# Nanobody recognition of a Panacea domain

The target is an antitoxin SocA-like Panacea domain-containing protein from Bacteroidota.

Target sequence: MKVVAPYTRADLDKIGNSMIYMAQRIQPLSKTKLLKLLYLLEESSVKKYGMPFLNLSFQVWKFGPVAKDIFIDLSSGSEPTLFDSYIGNTVVNGTTTISARKGFVDDEFSDNEIELLDFITEKFKNVSAEELVKLTHREHGLWHKAAKDNGVLEYFENDSLNSTAIEIDFSQLLLSDQQKYTRYFEQTEFVEVSRSLKF

Starting nanobody, numbered sequentially along the chain: QVQLVESGGGLVQAGGSLRLSCAASGFTFSTADMWWYRQAPGKEREWVAAISSDGGVTWYADSVKGRFTISRDNAKNTVYLQMNSLKPEDTAVYYCNVIISSRGYDMDVYWGQGTQVTVSA

In silico complex, binder last:
Amino acid sequence: MKVVAPYTRADLDKIGNSMIYMAQRIQPLSKTKLLKLLYLLEESSVKKYGMPFLNLSFQVWKFGPVAKDIFIDLSSGSEPTLFDSYIGNTVVNGTTTISARKGFVDDEFSDNEIELLDFITEKFKNVSAEELVKLTHREHGLWHKAAKDNGVLEYFENDSLNSTAIEIDFSQLLLSDQQKYTRYFEQTEFVEVSRSLKF
Amino acid sequence: QVQLVESGGGLVQAGGSLRLSCAASGFTFSTADMWWYRQAPGKEREWVAAISSDGGVTWYADSVKGRFTISRDNAKNTVYLQMNSLKPEDTAVYYCNVIISSRGYDMDVYWGQGTQVTVSA
């Protein structure tokens, strides 16, 4: 299991502004759609560049990969949250809908990262949460492999699990590309060390 | 209304044991996976253990694996956390948690109020 250190201010700004970018361009934006887009953003960065994007931990859940910290932050209804200054949520027609609280700020993004963020946002702008869940469930994708290898596929089918502690391993996208594999491992290690040195 | 009520916390010496309980109501307990989290002073809330609705699959954080055991009694709508070989670093408020699917591929999360566990050296 990946050890998750506290987010730095730069981490919070990058994650928060990624969600702002998406929420400003996709209306309405459901919680589930946002979480799938964050996953696809990370997956695409790893595949294309051998680089993490937000370096969030994604778990194998019933409705696809979920960044648990973001899910909890978006799910109402109690404590002050990590991202409350960036996004808000309301229930619209029985689903949680995400809105931006302020404008997009690109301070924590490279030009390549902004291009990828825009690409993912526009590519999936009109794709439903259901279709995104199906996409993330695809047989040769990381979610399906992790669920199968850990013996939980039938539990999802029988509606006896909503969530798990099983983490998605993005390095498996790079097994045939040693340069990207090495780069990805070095970059994720750097981010994790940086988070561990901050309070 | 979904309610989760933890109990069984207290003060215990290092090396000792405690058993926590979480009584659940307001949802169909037998169809929901149940989770234990903890939060130490000055730290973020962290996952500890989880159990599937039928008890067939369990997961543990590395820091507690081999020392803690999660179990459930669906007839009593209760999930348990048996904590053995306790260490001072296990000192925290322990929370019971459930995630329930809702409409539109959405999910909702519910927390108990927590029970304090303090492990003295």
């Amino acid at each position: 299991m990946k050890v998750v250190a506290p987010y730095t201010r730069a981490d919070l700004d990058k994650i928060g502004n990624s969600m702002i970018y998406m929420a400003q361009r996709i209306q309405p934006l459901s919680k589930t759609k946002l979480l799938k887009l964050l996953y696809l953003l990370e997956e695409s960065s790893v595949k294309k560049y051998g680089m993490p994007f937000l370096n969030l931990s994604f778990q194998v859940w019933k409705f696809g990969p979920v960044a648990k910290d973001i899910f909890i932050d978006l799910s109402s209804g109690s404590e002050p949250t990590l991202f409350d200054s960036y996004i808000g949520n309301t229930v619209v027609n029985g689903t949680t809908t995400i809105s931006a609280r302020k404008g997009f700020v690109d301070d924590e993004f490279s030009d390549n990262e902004i291009e990828l963020l825009d690409f993912i946002t526009e590519k999936f702008k009109n794709v439903s949460a259901e279709e995104l869940v199906k996409l993330t469930h695809r047989e040769h994708g990381l979610w399906h492999k992790a669920a199968k290898d850990n013996g939980v596929l039938e539990y999802f089918e029988n509606d006896s699990l909503n969530s798990t502690a099983i983490e998605i391993d993005f390095s498996q996208l790079l097994l045939s590309d040693q340069q990207k594999y090495t780069r990805y491992f070095e970059q994720t290690e750097f981010v994790e060390v940086s988070r561990s040195l901050k309070f | 209304q979904v309610q989760l009520v933890e109990s069984g916390g207290g003060l215990v010496q290092a090396g000792g044991s405690l058993r926590l309980s979480c009584a659940a109501s307001g949802f169909t307990f037998s169809t929901a996976d149940m989770w234990w989290y903890r939060q130490a002073p000055g730290k973020e809330r962290e996952w500890v253990a989880a159990i599937s609705s039928d008890g067939g699959v369990t997961w543990y954080a590395d820091s507690v694996k081999g020392r803690f055991t999660i179990s459930r009694d669906n007839a009593k709508n209760t999930v348990y956390l048996q904590m053995n070989s306790l260490k001072p670093e296990d000192t925290a408020v322990y929370y019971c948690n459930v995630i329930i699917s809702s409409r539109g591929y959405d999910m909702d999360v519910y927390w108990g109020q927590g029970t304090q566990v303090t492990v003295s050296a």

Every structure and effect described here comes from computational prediction rather than measurement.

## CDR3 and its supporting loops

The starting nanobody is the first template, and a design replaces the template only by improving on it. In S53→I/Y105→P/M107→L, the original S53 hydrogen-bonds to the backbone of target S160, Y105 rests on target F63, E130 and V133, and M107 lies among target W61, F63 and F71. The variant is predicted to bind far worse. No reliable pose emerges. Proline lacks an amide hydrogen and restricts the backbone, which may disturb the hydrogen bond from position 105 to target T32.

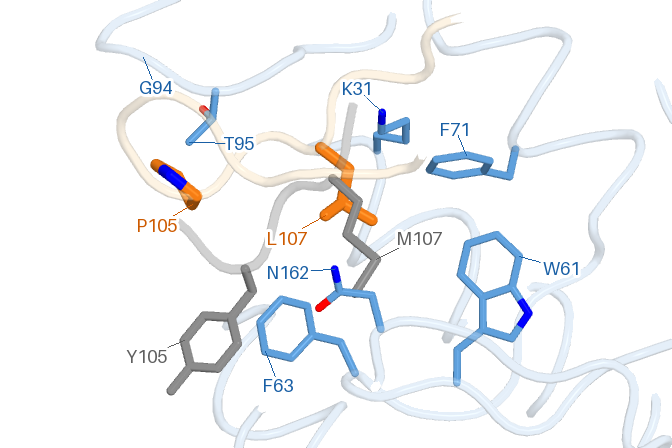
M107→L and Y105→P overlaid on the template pose near target W61, F63 and F71, with old side chains gray, new ones orange and target residues blue. Only one of the repeated predictions is pictured each time, with dashes for its possible hydrogen bonds; the text goes by what most predictions agree on, which may be fewer bonds.

G56→D/I100→M/D106→F replaces two residues that only graze target Y155 and N162, along with D106, which forms a salt bridge with target K31 and hydrogen-bonds to target T96. The prediction is a large loss in affinity. The binder's placement becomes uncertain, perhaps because phenylalanine offers neither charge nor hydrogen bonds to this polar patch.

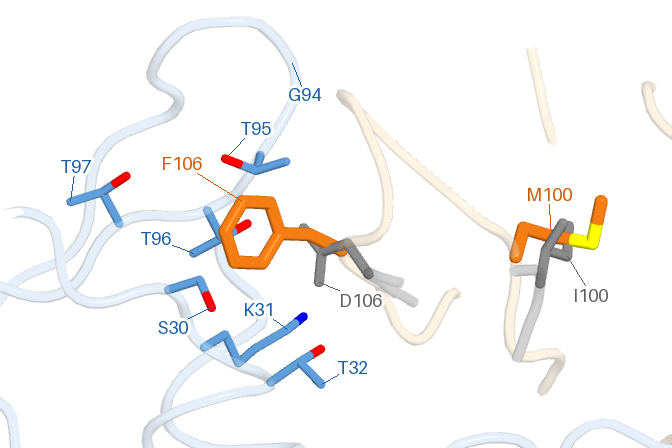
D106→F and I100→M overlaid on the template pose near target K31, T95 and T96.

S101→T/G104→K/Y105→L alters a serine against target F63, a glycine skimming target T95 and the tyrosine that hydrogen-bonds to target E130. Following these substitutions, predicted binding is much weaker. T101 and L105 retain the packing, but the E130 bond disappears, K104 finds no steady partner and the pose shifts. The loop may depend on small residues at 101 and 104.

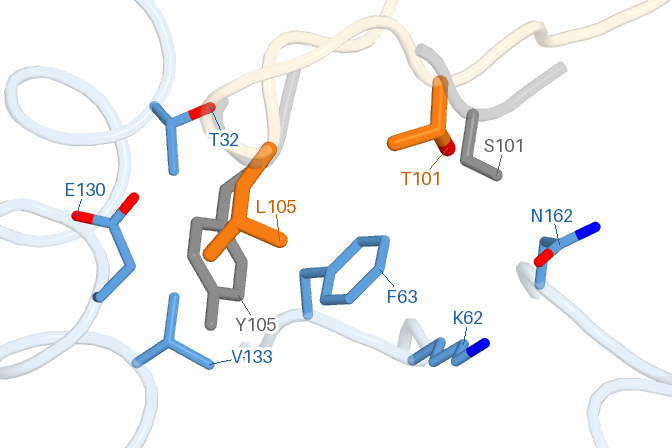
Y105→L and S101→T beside target F63, E130 and V133.

D33→I/G104→T/Y105→W changes the same glycine and tyrosine together with D33 in CDR1, which hydrogen-bonds to target N162 and S163. This variant is expected to bind far worse. The model cannot place it with confidence. Isoleucine cannot reproduce the aspartate's hydrogen bonds, and added bulk in CDR3 may compound the problem.

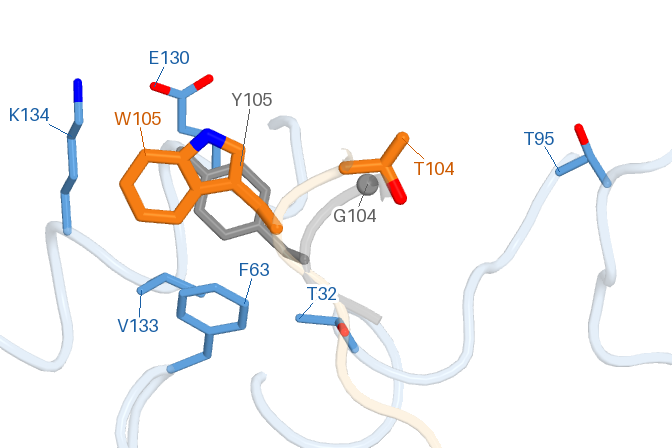
Y105→W and G104→T near target T32, F63 and E130.

## The surface from target Y155 to A165

D33→W/W35→D/G56→I exchanges two neighboring side chains that both hydrogen-bond to target S163, with W35 also covering target T164 and A165. G56 lies at the edge of target Y155. Computed affinity drops sharply. W33 packs on target L161, S163 and T164, D35 forms a salt bridge with target K68, and I56 remains peripheral. The new contacts apparently fail to repay the lost hydrogen bonds, showing that an added salt bridge need not improve an interface.

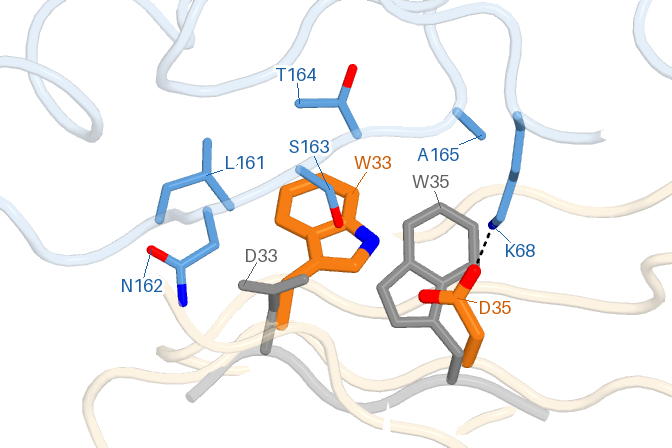
D33→W and W35→D with target K68 and the L161–A165 segment.

S52→D/G56→S acts on CDR2 alone, where S52 sits against target Y155 and L161 and G56 hardly reaches Y155. With this pair, the binder is predicted to hold the target far more weakly. Its pose is unresolved. Burying a carboxylate beside aromatic and aliphatic groups is costly, and losing glycine may also strain the turn.

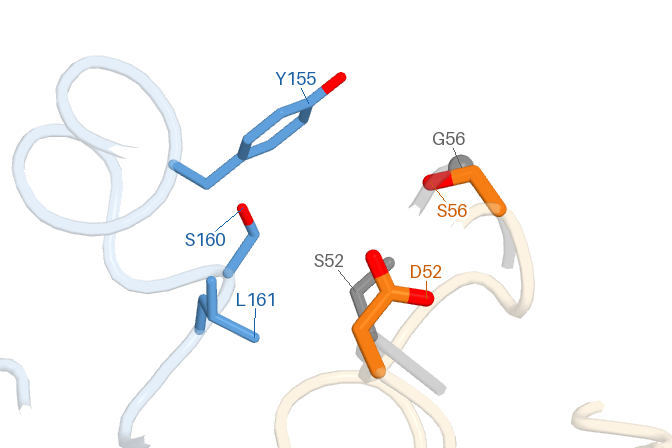
S52→D and G56→S near target Y155, S160 and L161.

## CDR3 and CDR2 around target F63 and Y155

S101→L/Y105→N replaces two residues that pack on target F63. The variant is modelled as a much poorer binder. No dependable complex forms. Leucine may crowd the serine's site, while asparagine supplies little of the tyrosine's nonpolar surface.

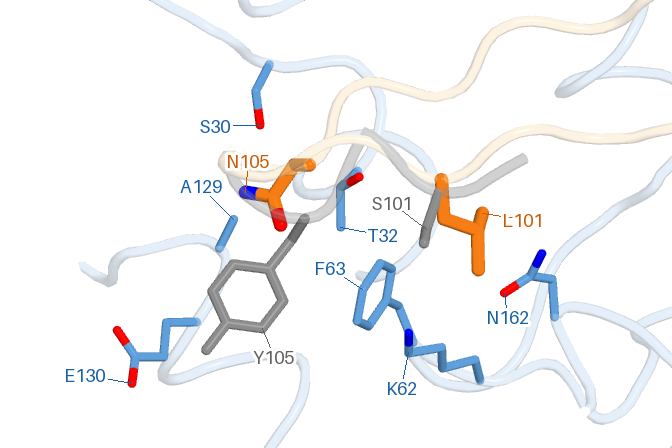
Y105→N and S101→L overlaid on the template pose near target F63 and E130.

V57→L/S102→T extends a valine that packs on target Y155 and adds a methyl group to a serine with no steady target contact. The prediction is a gain in affinity. L57 stays on Y155, T102 brushes target G94, and binder S101 gains a hydrogen bond to target N162. Leucine may fit the ring better, or threonine may steady CDR3, but their contributions cannot be separated. This design becomes the template.

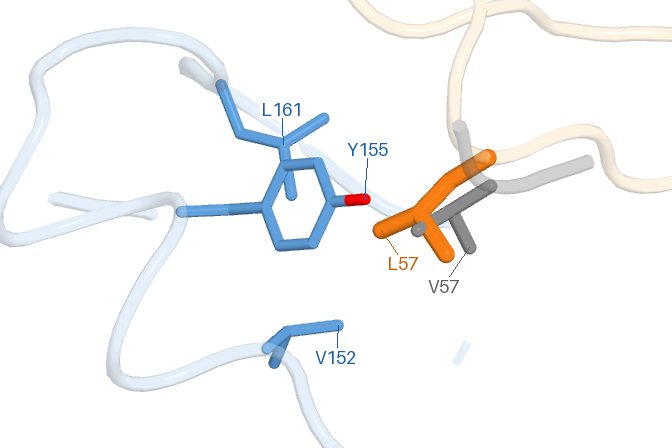
V57→L beside target V152, Y155 and L161.

S52→D/S53→E/G104→F changes the serines facing target Y155, S160 and L161, and a glycine that now grazes target A129. After these substitutions, expected binding is far weaker than the template's. The pose is again uncertain. Adjacent carboxylates may repel each other and nearby target D159, although the large residue at 104 is also suspect.

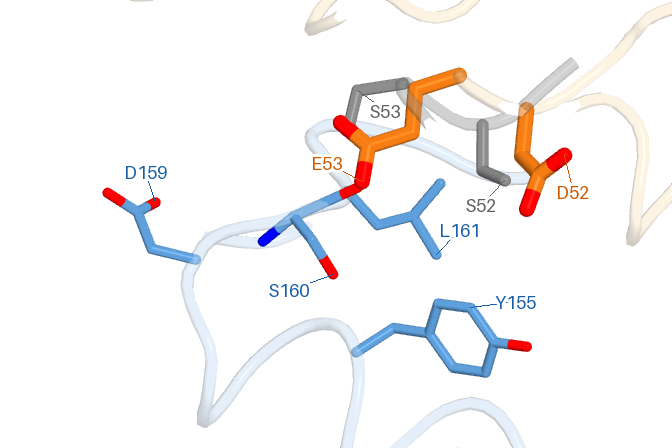
S52→D and S53→E near target Y155, D159, S160 and L161.

## The aromatic patch at target W61, F63 and F71

T31→S/M107→F/V109→S involves binder T31, marginally in contact with target D159, M107 within the aromatic patch, and V109 on target F71. The variant is predicted to bind far worse. It has no trustworthy pose. A rigid ring may not fit where flexible methionine does, and serine removes nonpolar cover from F71.

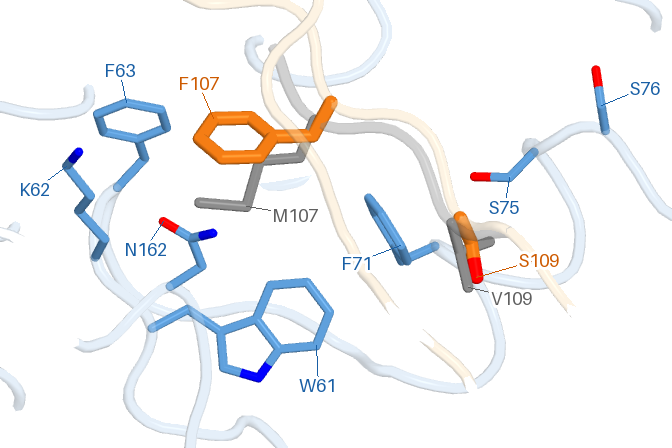
M107→F and V109→S overlaid on the template pose near target W61, F63 and F71.

S101→L/M107→L replaces that methionine and the serine that touches target F63 and hydrogen-bonds to target N162. A large loss in affinity is predicted. The model settles on no clear arrangement. Leucine at 107 is a conservative change, so the bulk and missing hydroxyl at 101 are the likelier cause.

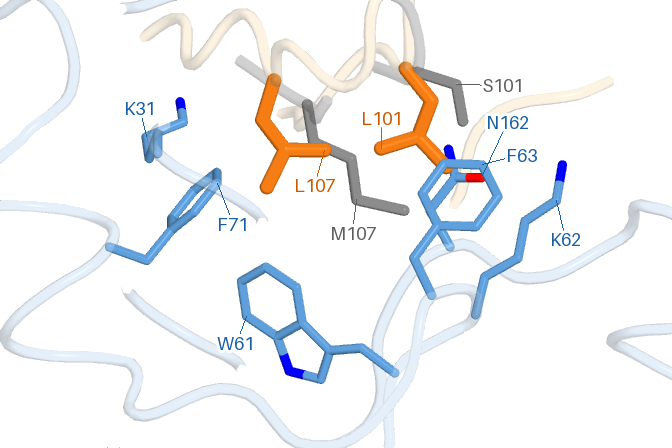
M107→L and S101→L overlaid on the template pose near target W61, F63 and N162.

S101→I/Y105→D changes the same serine and the tyrosine lying across target F63, E130 and V133. Following this pair, computed binding is much weaker. No convincing pose results. Aspartate would bring negative charge close to E130, while isoleucine may overfill position 101.

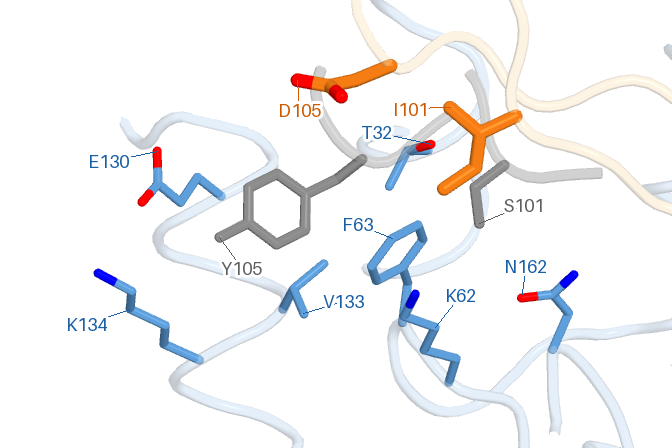
Y105→D and S101→I overlaid on the template pose near target F63, E130 and V133.

S53→P/Y105→I/M107→L revisits the serine hydrogen-bonded to target S160, the tyrosine at target E130 and the methionine in the aromatic patch. This variant is predicted to bind better. P53 packs on target S160 and L161, I105 on target T32, F63, A129 and E130, and L107 keeps the aromatic contacts and the backbone hydrogen bond to target K31. Binder D106 gains hydrogen bonds to target T32 and T95.

Compact nonpolar side chains seem to compensate for the hydrogen bonds lost at 53 and 105, though none can be credited alone. L107 also occurs in two earlier designs with poor predictions, which suggests that its companions there were responsible. All three substitutions enter the template.

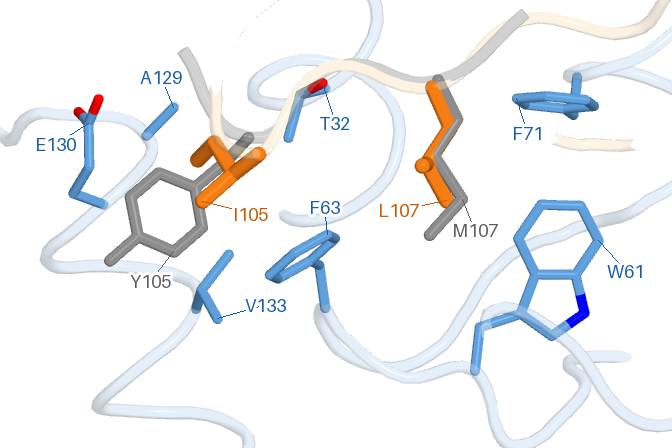
M107→L and Y105→I among target T32, W61, F63, F71 and E130.

## The CDR2 flank

D54→W/W59→V replaces an aspartate that hydrogen-bonds to target Y155 and a tryptophan spanning target T164, A165 and I166. Predicted affinity falls steeply. W54 packs on target Y155 and L161 without the hydrogen bond, and V59 reaches only A165. Aromatic bulk gained at one site evidently does not replace the broad coverage lost at the other.

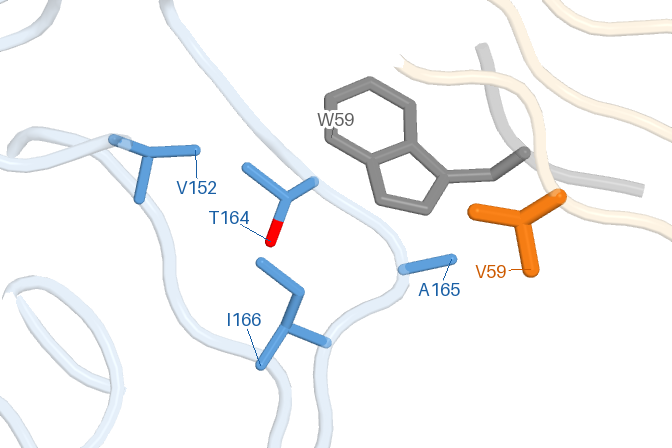
W59→V beside target T164, A165 and I166.

## CDR3 beside target K31, T32 and T95

D106→G/L107→F removes the side chain bonded to target T32 and T95 and enlarges the leucine in the aromatic patch. With these substitutions, the binder is expected to bind far more weakly. Its position cannot be established. Glycine may loosen the loop as well as forfeiting polar contacts, and phenylalanine at 107 again accompanies a poor prediction.

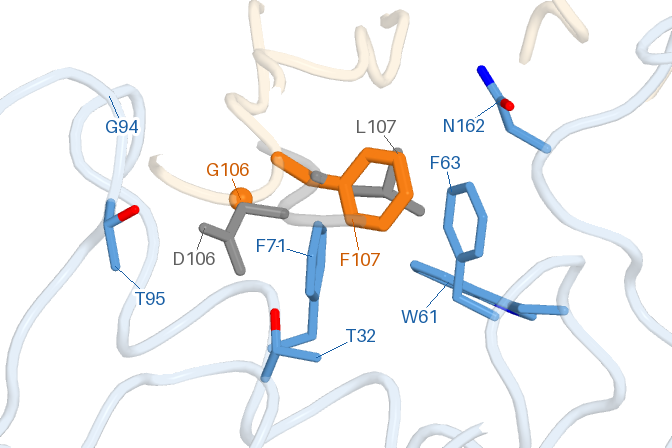
L107→F and D106→G overlaid on the template pose near target T32, W61, F71 and T95.

I105→L/D106→E reshapes the isoleucine on target F63, A129 and E130 and lengthens the aspartate at target T32 and T95. The variant is predicted to bind about as well as the template. L105 packs similarly and makes a backbone hydrogen bond to T32, while E106 forms a salt bridge with target K31 and hydrogen-bonds to target T96. Binder P53 loses its packing, so gains and losses may cancel. Leucine is thus tolerated at 105 in this setting, but the template is unchanged.

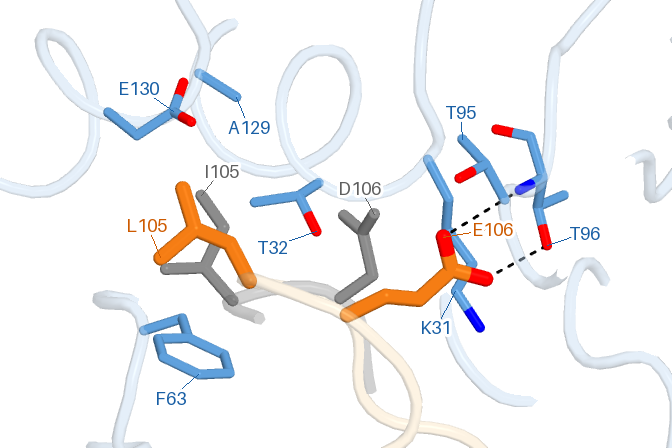
I105→L and D106→E near target K31, T32, F63 and T96.

I100→Q/G104→Y alters residues with only glancing contacts, to target N162 and F63 respectively. The computed result is a large loss in affinity. No reliable pose is found. The sparse original contacts do not explain this, but both residues may help shape CDR3, and glycine permits backbone angles unfavorable to tyrosine.

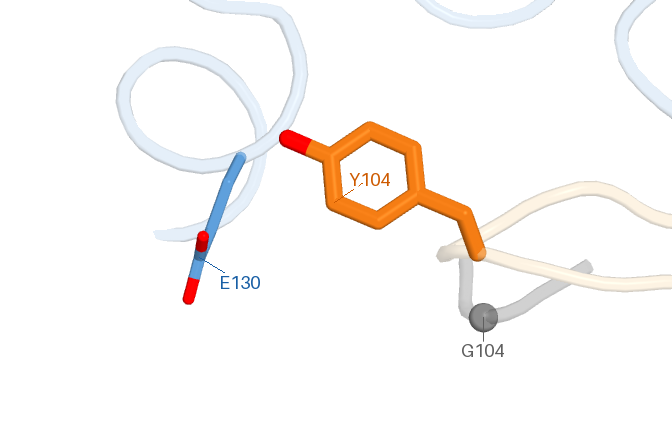
G104→Y near target E130.

G56→A/I105→P changes the glycine bordering target Y155 and the isoleucine packed on target T32, F63, A129 and E130. Following these substitutions, predicted binding is much weaker. A56 remains marginal, P105 scarcely reaches F63, and binder T102 loses a hydrogen bond to target G94. Proline probably bends the loop away from its site, although alanine may contribute.

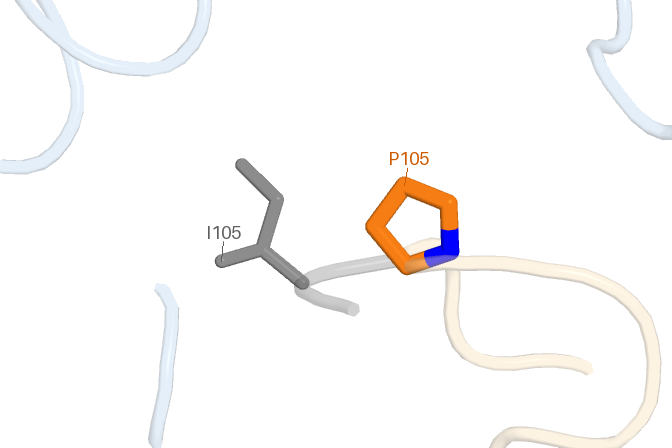
I105→P, with the template laid onto the variant's pose.

## What the target asks of a binder

The best design carries S53→P/V57→L/S102→T/Y105→I/M107→L. It has a confidently modelled interface and is predicted to bind far better than the starting nanobody.

Final sequence: QVQLVESGGGLVQAGGSLRLSCAASGFTFSTADMWWYRQAPGKEREWVAAISPDGGLTWYADSVKGRFTISRDNAKNTVYLQMNSLKPEDTAVYYCNVIISTRGIDLDVYWGQGTQVTVSA

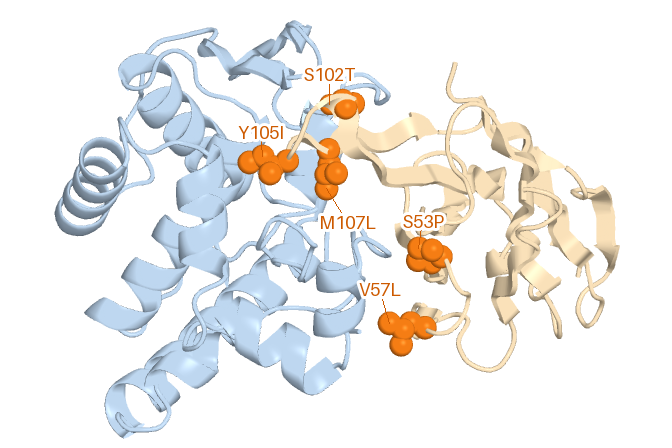
The final complex, with the target pale blue, the binder pale orange and the substituted side chains as orange spheres.

The predictions favor aliphatic side chains against the target's aromatic patch: binder I99, L107 and V109 cover W61 and F71, while isoleucine or leucine at 105 lies between F63 and E130. Beside them, an acidic residue at 106 suits target K31, T32 and the T95–T96 segment, and binder D108 pairs with K31 in the final model.

On the other side of the interface, the favored designs keep binder D33 and W35 hydrogen-bonded to target S163, and W59 spread over target T164–I166. Binder P53 packs on target S160 and L161, while D54 and L57 meet target Y155 with a hydrogen bond and nonpolar contact.

The predictions argue for keeping G56, S101 and G104, since every design that replaces one fares much worse. They also disfavor aspartate at 52, proline or small polar residues at 105, loss of the acid at 106, and phenylalanine at 107. Because every design combines substitutions, these preferences are inferences from the pattern, with no position tested in isolation.